The target is the transcriptional regulator MraZ from Rhodobacterales: MTREFFGDAHNKVDAKGRVSIPASYRRVLQAGDPEWKEGLNPNLVIVYGDKSRNFLECFTMEAIAEVQAKIRKKPRGSKQRRALQRLYNGNAYPTSVDETGRLVLPKKLIEKIGLDGIAYFIANGDTFEIWNPETYEQEEYGDLEADDDFDPNADPSIYLDGDEEE

The starting binder is a 120-residue nanobody: QLQLVESGGGLVQPGGSLRLSCEASGFDFDNAWMAWYRQAPGKQRELVAFIIAGGIPFYADSVKGRFTISRDNAKNTVYLQMNSLRPEDTAIYYCAKERPGFGSGRPSYWGKGTPVTVSS

Computed backbone of the complex, before any changes:
Amino acid sequence: MTREFFGDAHNKVDAKGRVSIPASYRRVLQAGDPEWKEGLNPNLVIVYGDKSRNFLECFTMEAIAEVQAKIRKKPRGSKQRRALQRLYNGNAYPTSVDETGRLVLPKKLIEKIGLDGIAYFIANGDTFEIWNPETYEQEEYGDLEADDDFDPNADPSIYLDGDEEE
Amino acid sequence: QLQLVESGGGLVQPGGSLRLSCEASGFDFDNAWMAWYRQAPGKQRELVAFIIAGGIPFYADSVKGRFTISRDNAKNTVYLQMNSLRPEDTAIYYCAKERPGFGSGRPSYWGKGTPVTVSS
């Protein structure tokens, strides 16, 4: 129940890169943090990826551990494993959410995704994403229009049944 | 605006080869992750292969050693070389602009697809 994020929000980003997260997200981060105790701030990992990525992907500690376990199944020394470790370990920023529900984004990450005073938060199951709102609208709007497997008259819930690879 | 156009599908005998092409436009192809998916009749669409911006390919187990994904950034084109084709490879093959991420879910954009039939 508390292991997944729900909902979205627009929140202001101040000059120091501080931004409030949706209140329910903090509880999910706590639930997904095996090292969390009363009085501590919940931890998360922000994966910012390579240049293909126009958003920040925020993982609970449990969710990122699952990704690490899958990467470790690739052969040691392979190009695939090294590329994934660079993307998910190298291009990642461990941090925490403070007592007041704020996240501090480094200037590098703000610039990478082009935040200009407002951040858009949206849940994605066991992760959430941080976007420039205009970038999100452009990518979301274009993608839906072009999907040949998408029937605009179909109940969107049909996509819950069949998208899992494994 | 955003457009993916697949070509190269057709009818081929078992053991044969095909090379699919996907010409892309309307986005920053050089920095995108690109993928091929396929959908057999009555089945769900499945990932075949993807290639990240740096050119490192990843494959589904069912096609490893037989299929090769590649990209030509000068031509905004991604390819799928399919060798040692089997009847179970019969499907509509879709080019996709992938949503970057390990164990990726749904891609951000699909092409219209190119049919491949492997039959005697």

Residues are numbered sequentially along each chain, not by an antibody scheme. In CDR1, binder N31 and W33 meet the target's D50–S52 loop, while CDR2 residues I56, P57 and F58 lie along the helical surface spanning target K79 to L84. CDR3 sets P100 against target S52 and R53, and F102 against target V67 and Y88. Framework R45 forms a salt bridge with target D149. All structures and binding outcomes here are computational estimates, and none has been measured.

P100Y is predicted to bind far worse than the starting design, which remains the current lead. Binder P100 rests on target S52 and R53, with a backbone hydrogen bond to R53, whereas the variant cannot be placed reliably. Tyrosine may be too bulky so close to this loop.

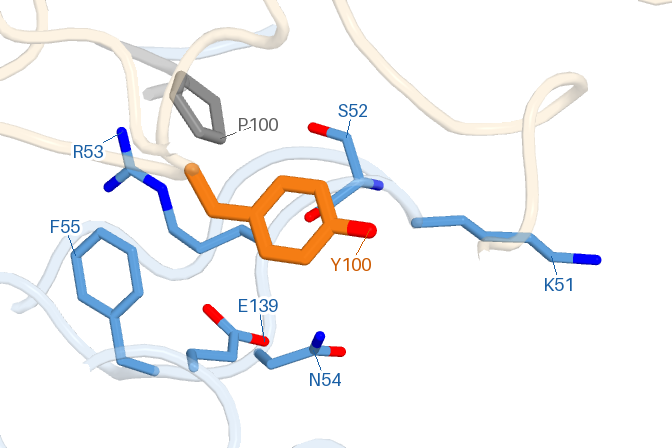
P100Y laid onto the earlier pose near target S52, R53 and F55, with the old side chain gray, the new one orange and target residues blue. Dashes in these pictures mark polar contacts in a single prediction; the text goes by what most predictions agree on, which may be fewer bonds.

W33Y/R106G underperforms severely in silico and is set aside. Binder W33 hydrogen-bonds to target D50 and S52 and contacts L87, while binder R106 only grazes target D147 and F150. The variant yields no dependable structure, so the loss cannot be assigned to either replacement.

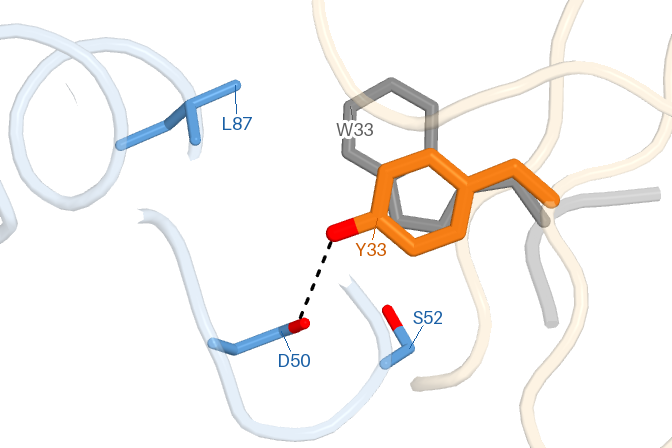
W33Y beside target D50, S52 and L87.

G101S is predicted to bind better and becomes the current lead. Glycine makes only marginal contact with target R53 and Y88, but serine hydrogen-bonds to target E57. The binder also shifts, moving its F102 from target V67 to I71. Pairing a small hydroxyl with a carboxylate plausibly explains the gain.

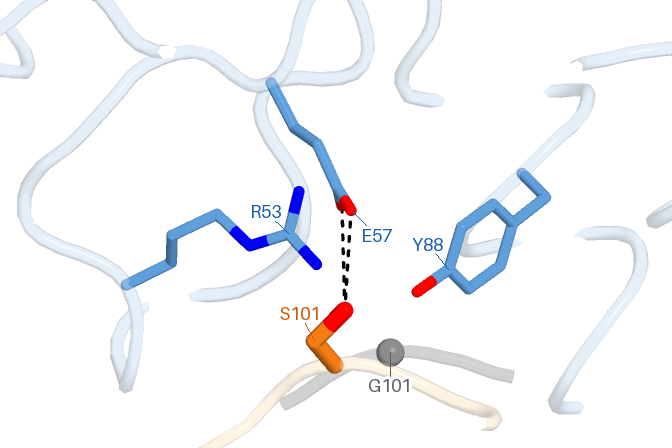
G101S with target R53, E57 and Y88.

F102V performs about as well as the current lead in silico and is not adopted. Valine keeps the contacts with target L84 and Y88 and the backbone hydrogen bond to Y88, but loses target I71. In the shifted pose, binder Y109 also leaves target A146. An aromatic ring appears dispensable at binder position 102.

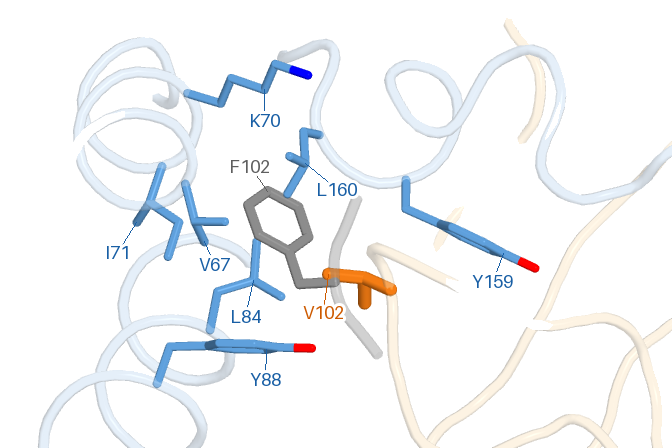
F102V among target V67, I71, L84 and Y88.

With I56H/R99L, predicted binding is far worse, and the lead stands. Binder I56 lies against target K79, Q80 and A83, and binder R99 forms a salt bridge with target E129. No reliable pose emerges. Leucine cannot supply the charge and histidine is more polar than isoleucine, so either could be responsible.

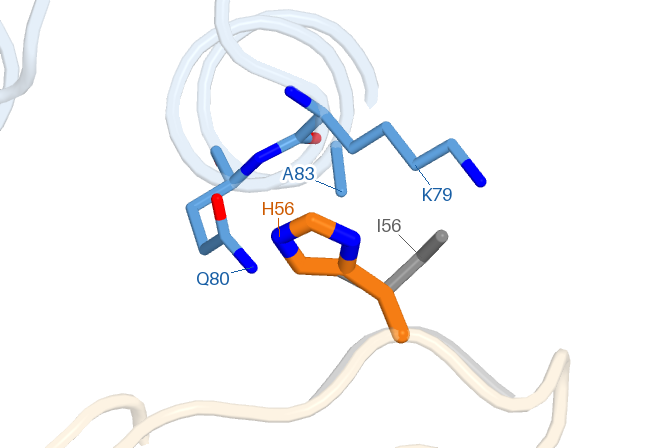
I56H laid onto the earlier pose beside target K79, Q80 and A83.

W33Y/S108T leaves predicted binding essentially unchanged and is not kept. Tyrosine retains the hydrogen bond to target D50 and rests against D50 and S52, but lacks tryptophan's S52 hydrogen bond and L87 contact. Threonine makes less contact with target D143 than serine does. Binder F102 moves from target I71 to L87, which may offset these losses.

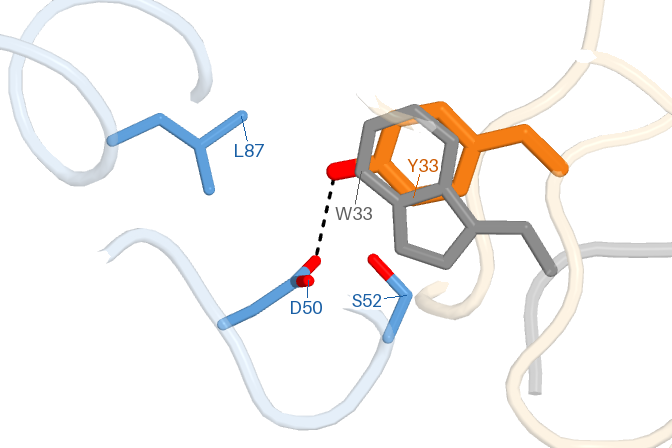
W33Y near target D50, S52 and L87.

I56F/S108W underperforms the current lead by a wide margin in silico and is dropped. Both replacements enlarge residues already against the target, binder I56 at target K79, Q80 and A83, and binder S108 at target D143. Crowding is a reasonable inference, although the variant's pose is too uncertain to show it.

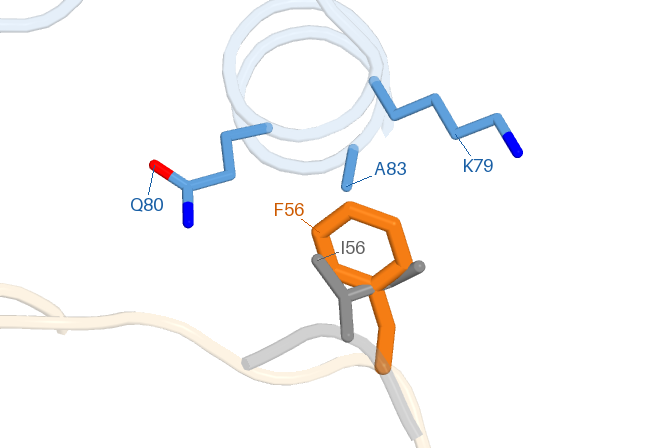
I56F with target K79, Q80 and A83.

W33Y/P107Y is predicted to bind worse, so the lead is unchanged. Binder Y33 again keeps the hydrogen bond to target D50 but not to S52. Binder Y107 reaches target F150, where proline has no stable contact. The shifted binder gains contacts with target I158 and Y159, but its P100 leaves target S52 and its F102 leaves target I71 and L84. These losses may outweigh the additions.

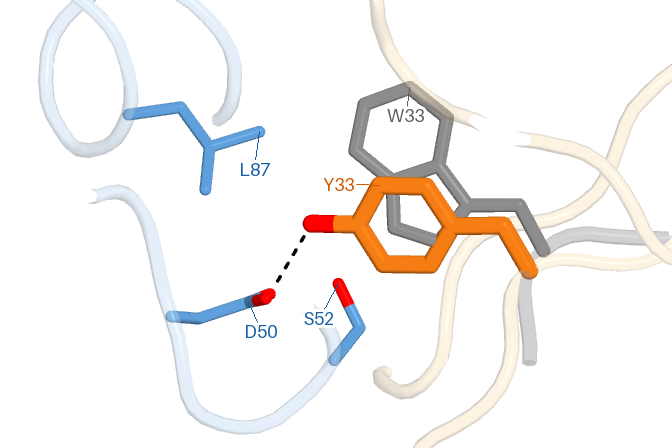
W33Y and the neighbouring target residues D50, S52 and L87.

F58W/G103T underperforms in silico and is not carried forward. Tryptophan covers target Q80 and L84 as phenylalanine does. Threonine replaces a glycine with no persistent contact, hydrogen-bonding to target E57 and meeting F59 and Y88, while binder F102 trades target I71 for L87. These contacts do not explain the decline.

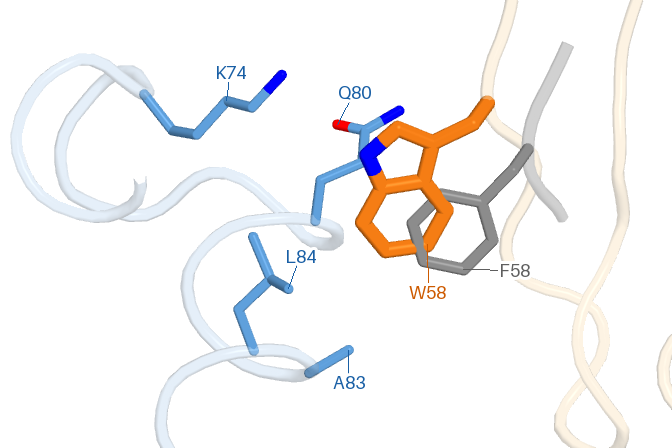
F58W beside target K74, Q80, A83 and L84.

F102V/G103N outperforms the current lead in silico and succeeds it, retaining G101S. The pose shifts, and binder position 102 exchanges target I71 and L84 for F59 and V67. It stays against target Y88, although its backbone hydrogen bond moves from Y88 to E57. Where glycine had no lasting partner, binder N103 hydrogen-bonds to target D126, T127 and the N124 backbone. Because F102V alone is neutral, the gain probably depends on the asparagine amide, by itself or together with valine.

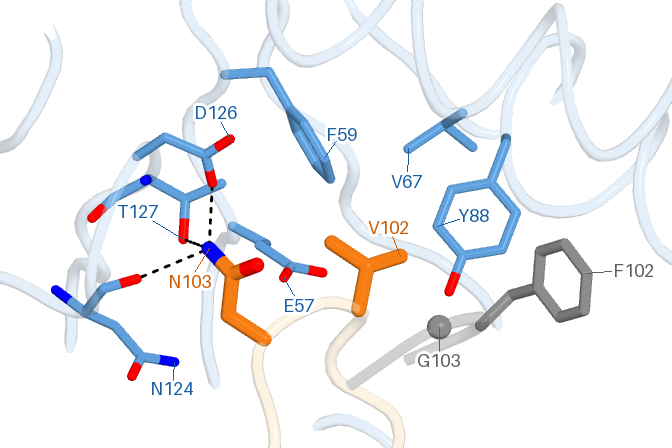
F102V/G103N near target E57, Y88, N124, D126 and T127, with the old binder laid onto the new pose.

P100G/R106G is predicted to bind about equally well and is not adopted. Binder G100 preserves the backbone hydrogen bond to target R53 without proline's packing, and binder G106 only brushes target F150, on which arginine rests. Binder V102 and N103 lose their hydrogen bonds to target E57 and N124, respectively. New framework contacts with target D149, D151 and P156 may compensate.

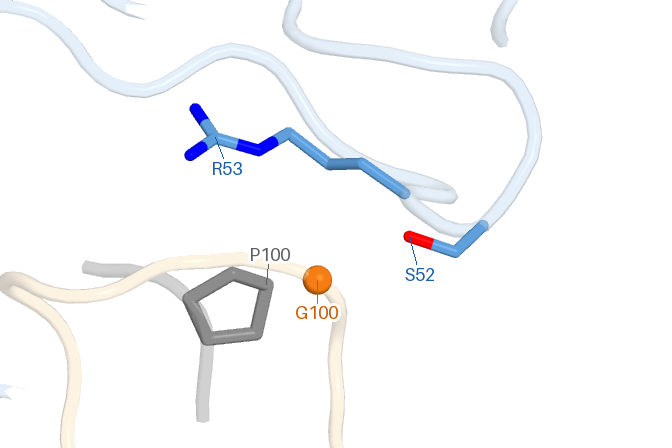
P100G beside target S52 and R53.

E98I/G105I is predicted to bind better, and both replacements join the lead. Binder position 98 has no stable target contact before or after, and position 105 merely trades a glancing contact with target S157 for similar ones with P156 and Y159. In the shifted pose, binder R99, V102 and N103 gain contacts with target F55, L84 and F59, respectively, while the hydrogen bonds from V102 to target E57 and from N103 to target N124 disappear. The direct contacts do not explain the gain, which may reflect a reshaped CDR3.

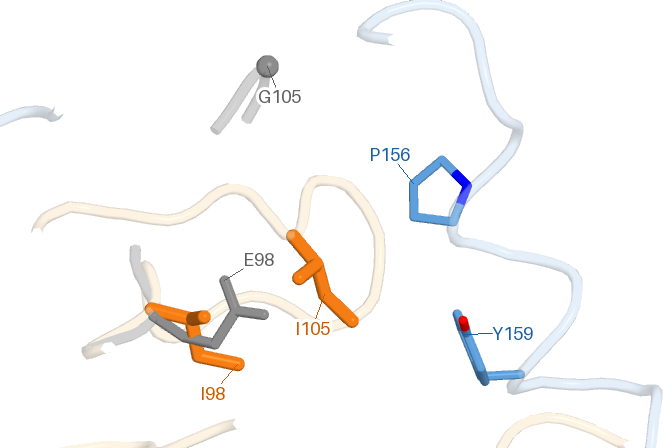
E98I/G105I with target P156 and Y159, the old binder laid onto the new pose.

I56S/R99W falls far below the current lead in silico and is discarded. Serine offers less nonpolar surface than isoleucine to target K79, Q80 and A83. Tryptophan displaces an arginine that lies on target F55 and pairs with E129. Either loss could matter, and no trustworthy pose is available to separate them.

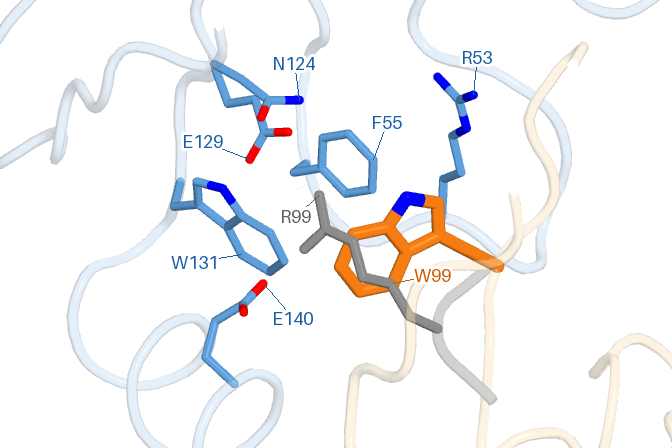
R99W among target F55, E129, W131 and E140.

A53P/S108Y outperforms in silico and becomes the current lead. Proline, like alanine, scarcely reaches target D50. Serine only skims target G142 and D143, whereas tyrosine lies against target E140 and hydrogen-bonds to it. Target S52 gains a backbone hydrogen bond with binder N31 and loses its bond to binder W33. Tyrosine's reach offers an explanation, but proline might also help by stiffening CDR2.

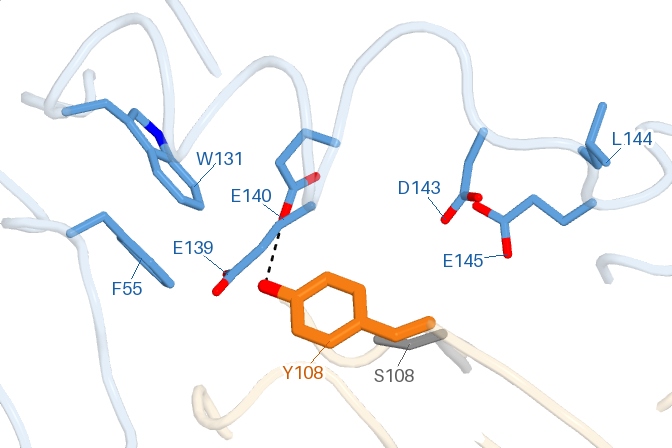
S108Y near target E139, E140 and D143.

F50Y/F58H is predicted to bind far worse and is not retained. Binder F50 contacts target Y159, and binder F58 covers target Q80 and L84. Both replacements add polarity to these packing surfaces, which may be unfavorable, but the variant cannot be positioned with any certainty.

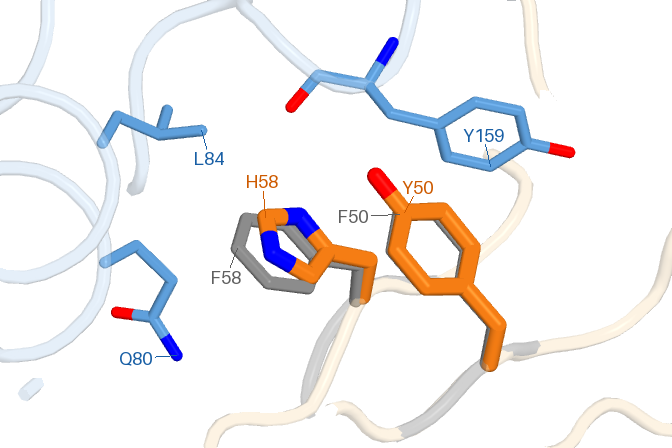
F50Y/F58H laid onto the earlier pose beside target Q80, L84 and Y159.

P57G/Y59H roughly matches the current lead in silico and does not displace it. Glycine keeps proline's backbone hydrogen bond to target Q80, and histidine gives up only tyrosine's faint contact with target Y159. Neither original side chain appears to contribute much.

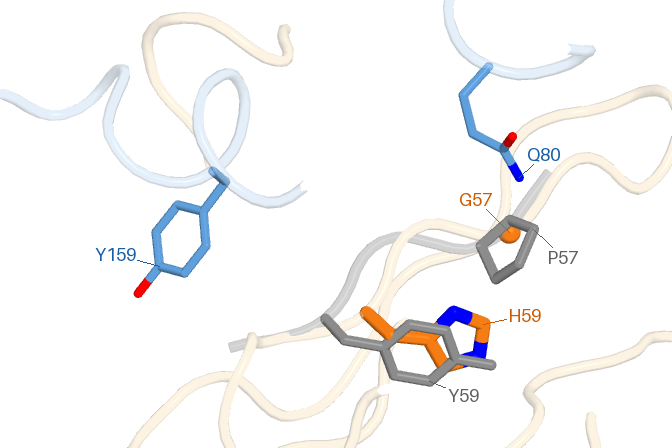
P57G/Y59H with target Q80 and Y159.

The best design overall carries A53P/E98I/G101S/F102V/G103N/G105I/S108Y and is predicted to bind far better than the start, with a confidently modelled interface: QLQLVESGGGLVQPGGSLRLSCEASGFDFDNAWMAWYRQAPGKQRELVAFIIPGGIPFYADSVKGRFTISRDNAKNTVYLQMNSLRPEDTAIYYCAKIRPSVNSIRPYYWGKGTPVTVSS

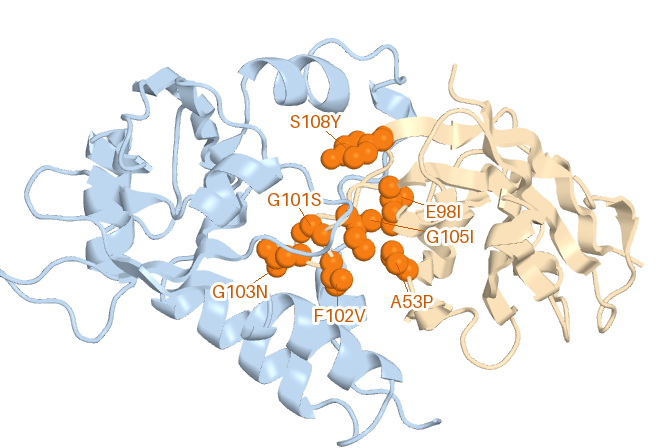
The final complex, with the target pale blue, the binder pale orange and side chains that differ from the start as orange spheres.

Against MraZ, the predictions favor nonpolar CDR2 side chains: I56 and F58 on the target's K79–L84 surface, and F50 on target Y159. Binder position 33 suits an aromatic residue that hydrogen-bonds to target D50, with tryptophan the safer choice. In CDR3, they favor a positive R99 opposite target E129, a compact residue at 100, a small hydroxyl at 101 for target E57, and a hydrophobic residue at 102 near target L84 and Y88, followed by asparagine. E98I/G105I and A53P/S108Y are each favored as a pair, the latter placing a tyrosine at target E140.

The predictions argue against a bulky residue at binder position 100. They also discourage replacing binder I56 or R99, or making F50 and F58 more polar, although that evidence comes only from paired replacements. Added contacts alone do not ensure better predicted binding, particularly when the binder shifts and gives up existing ones.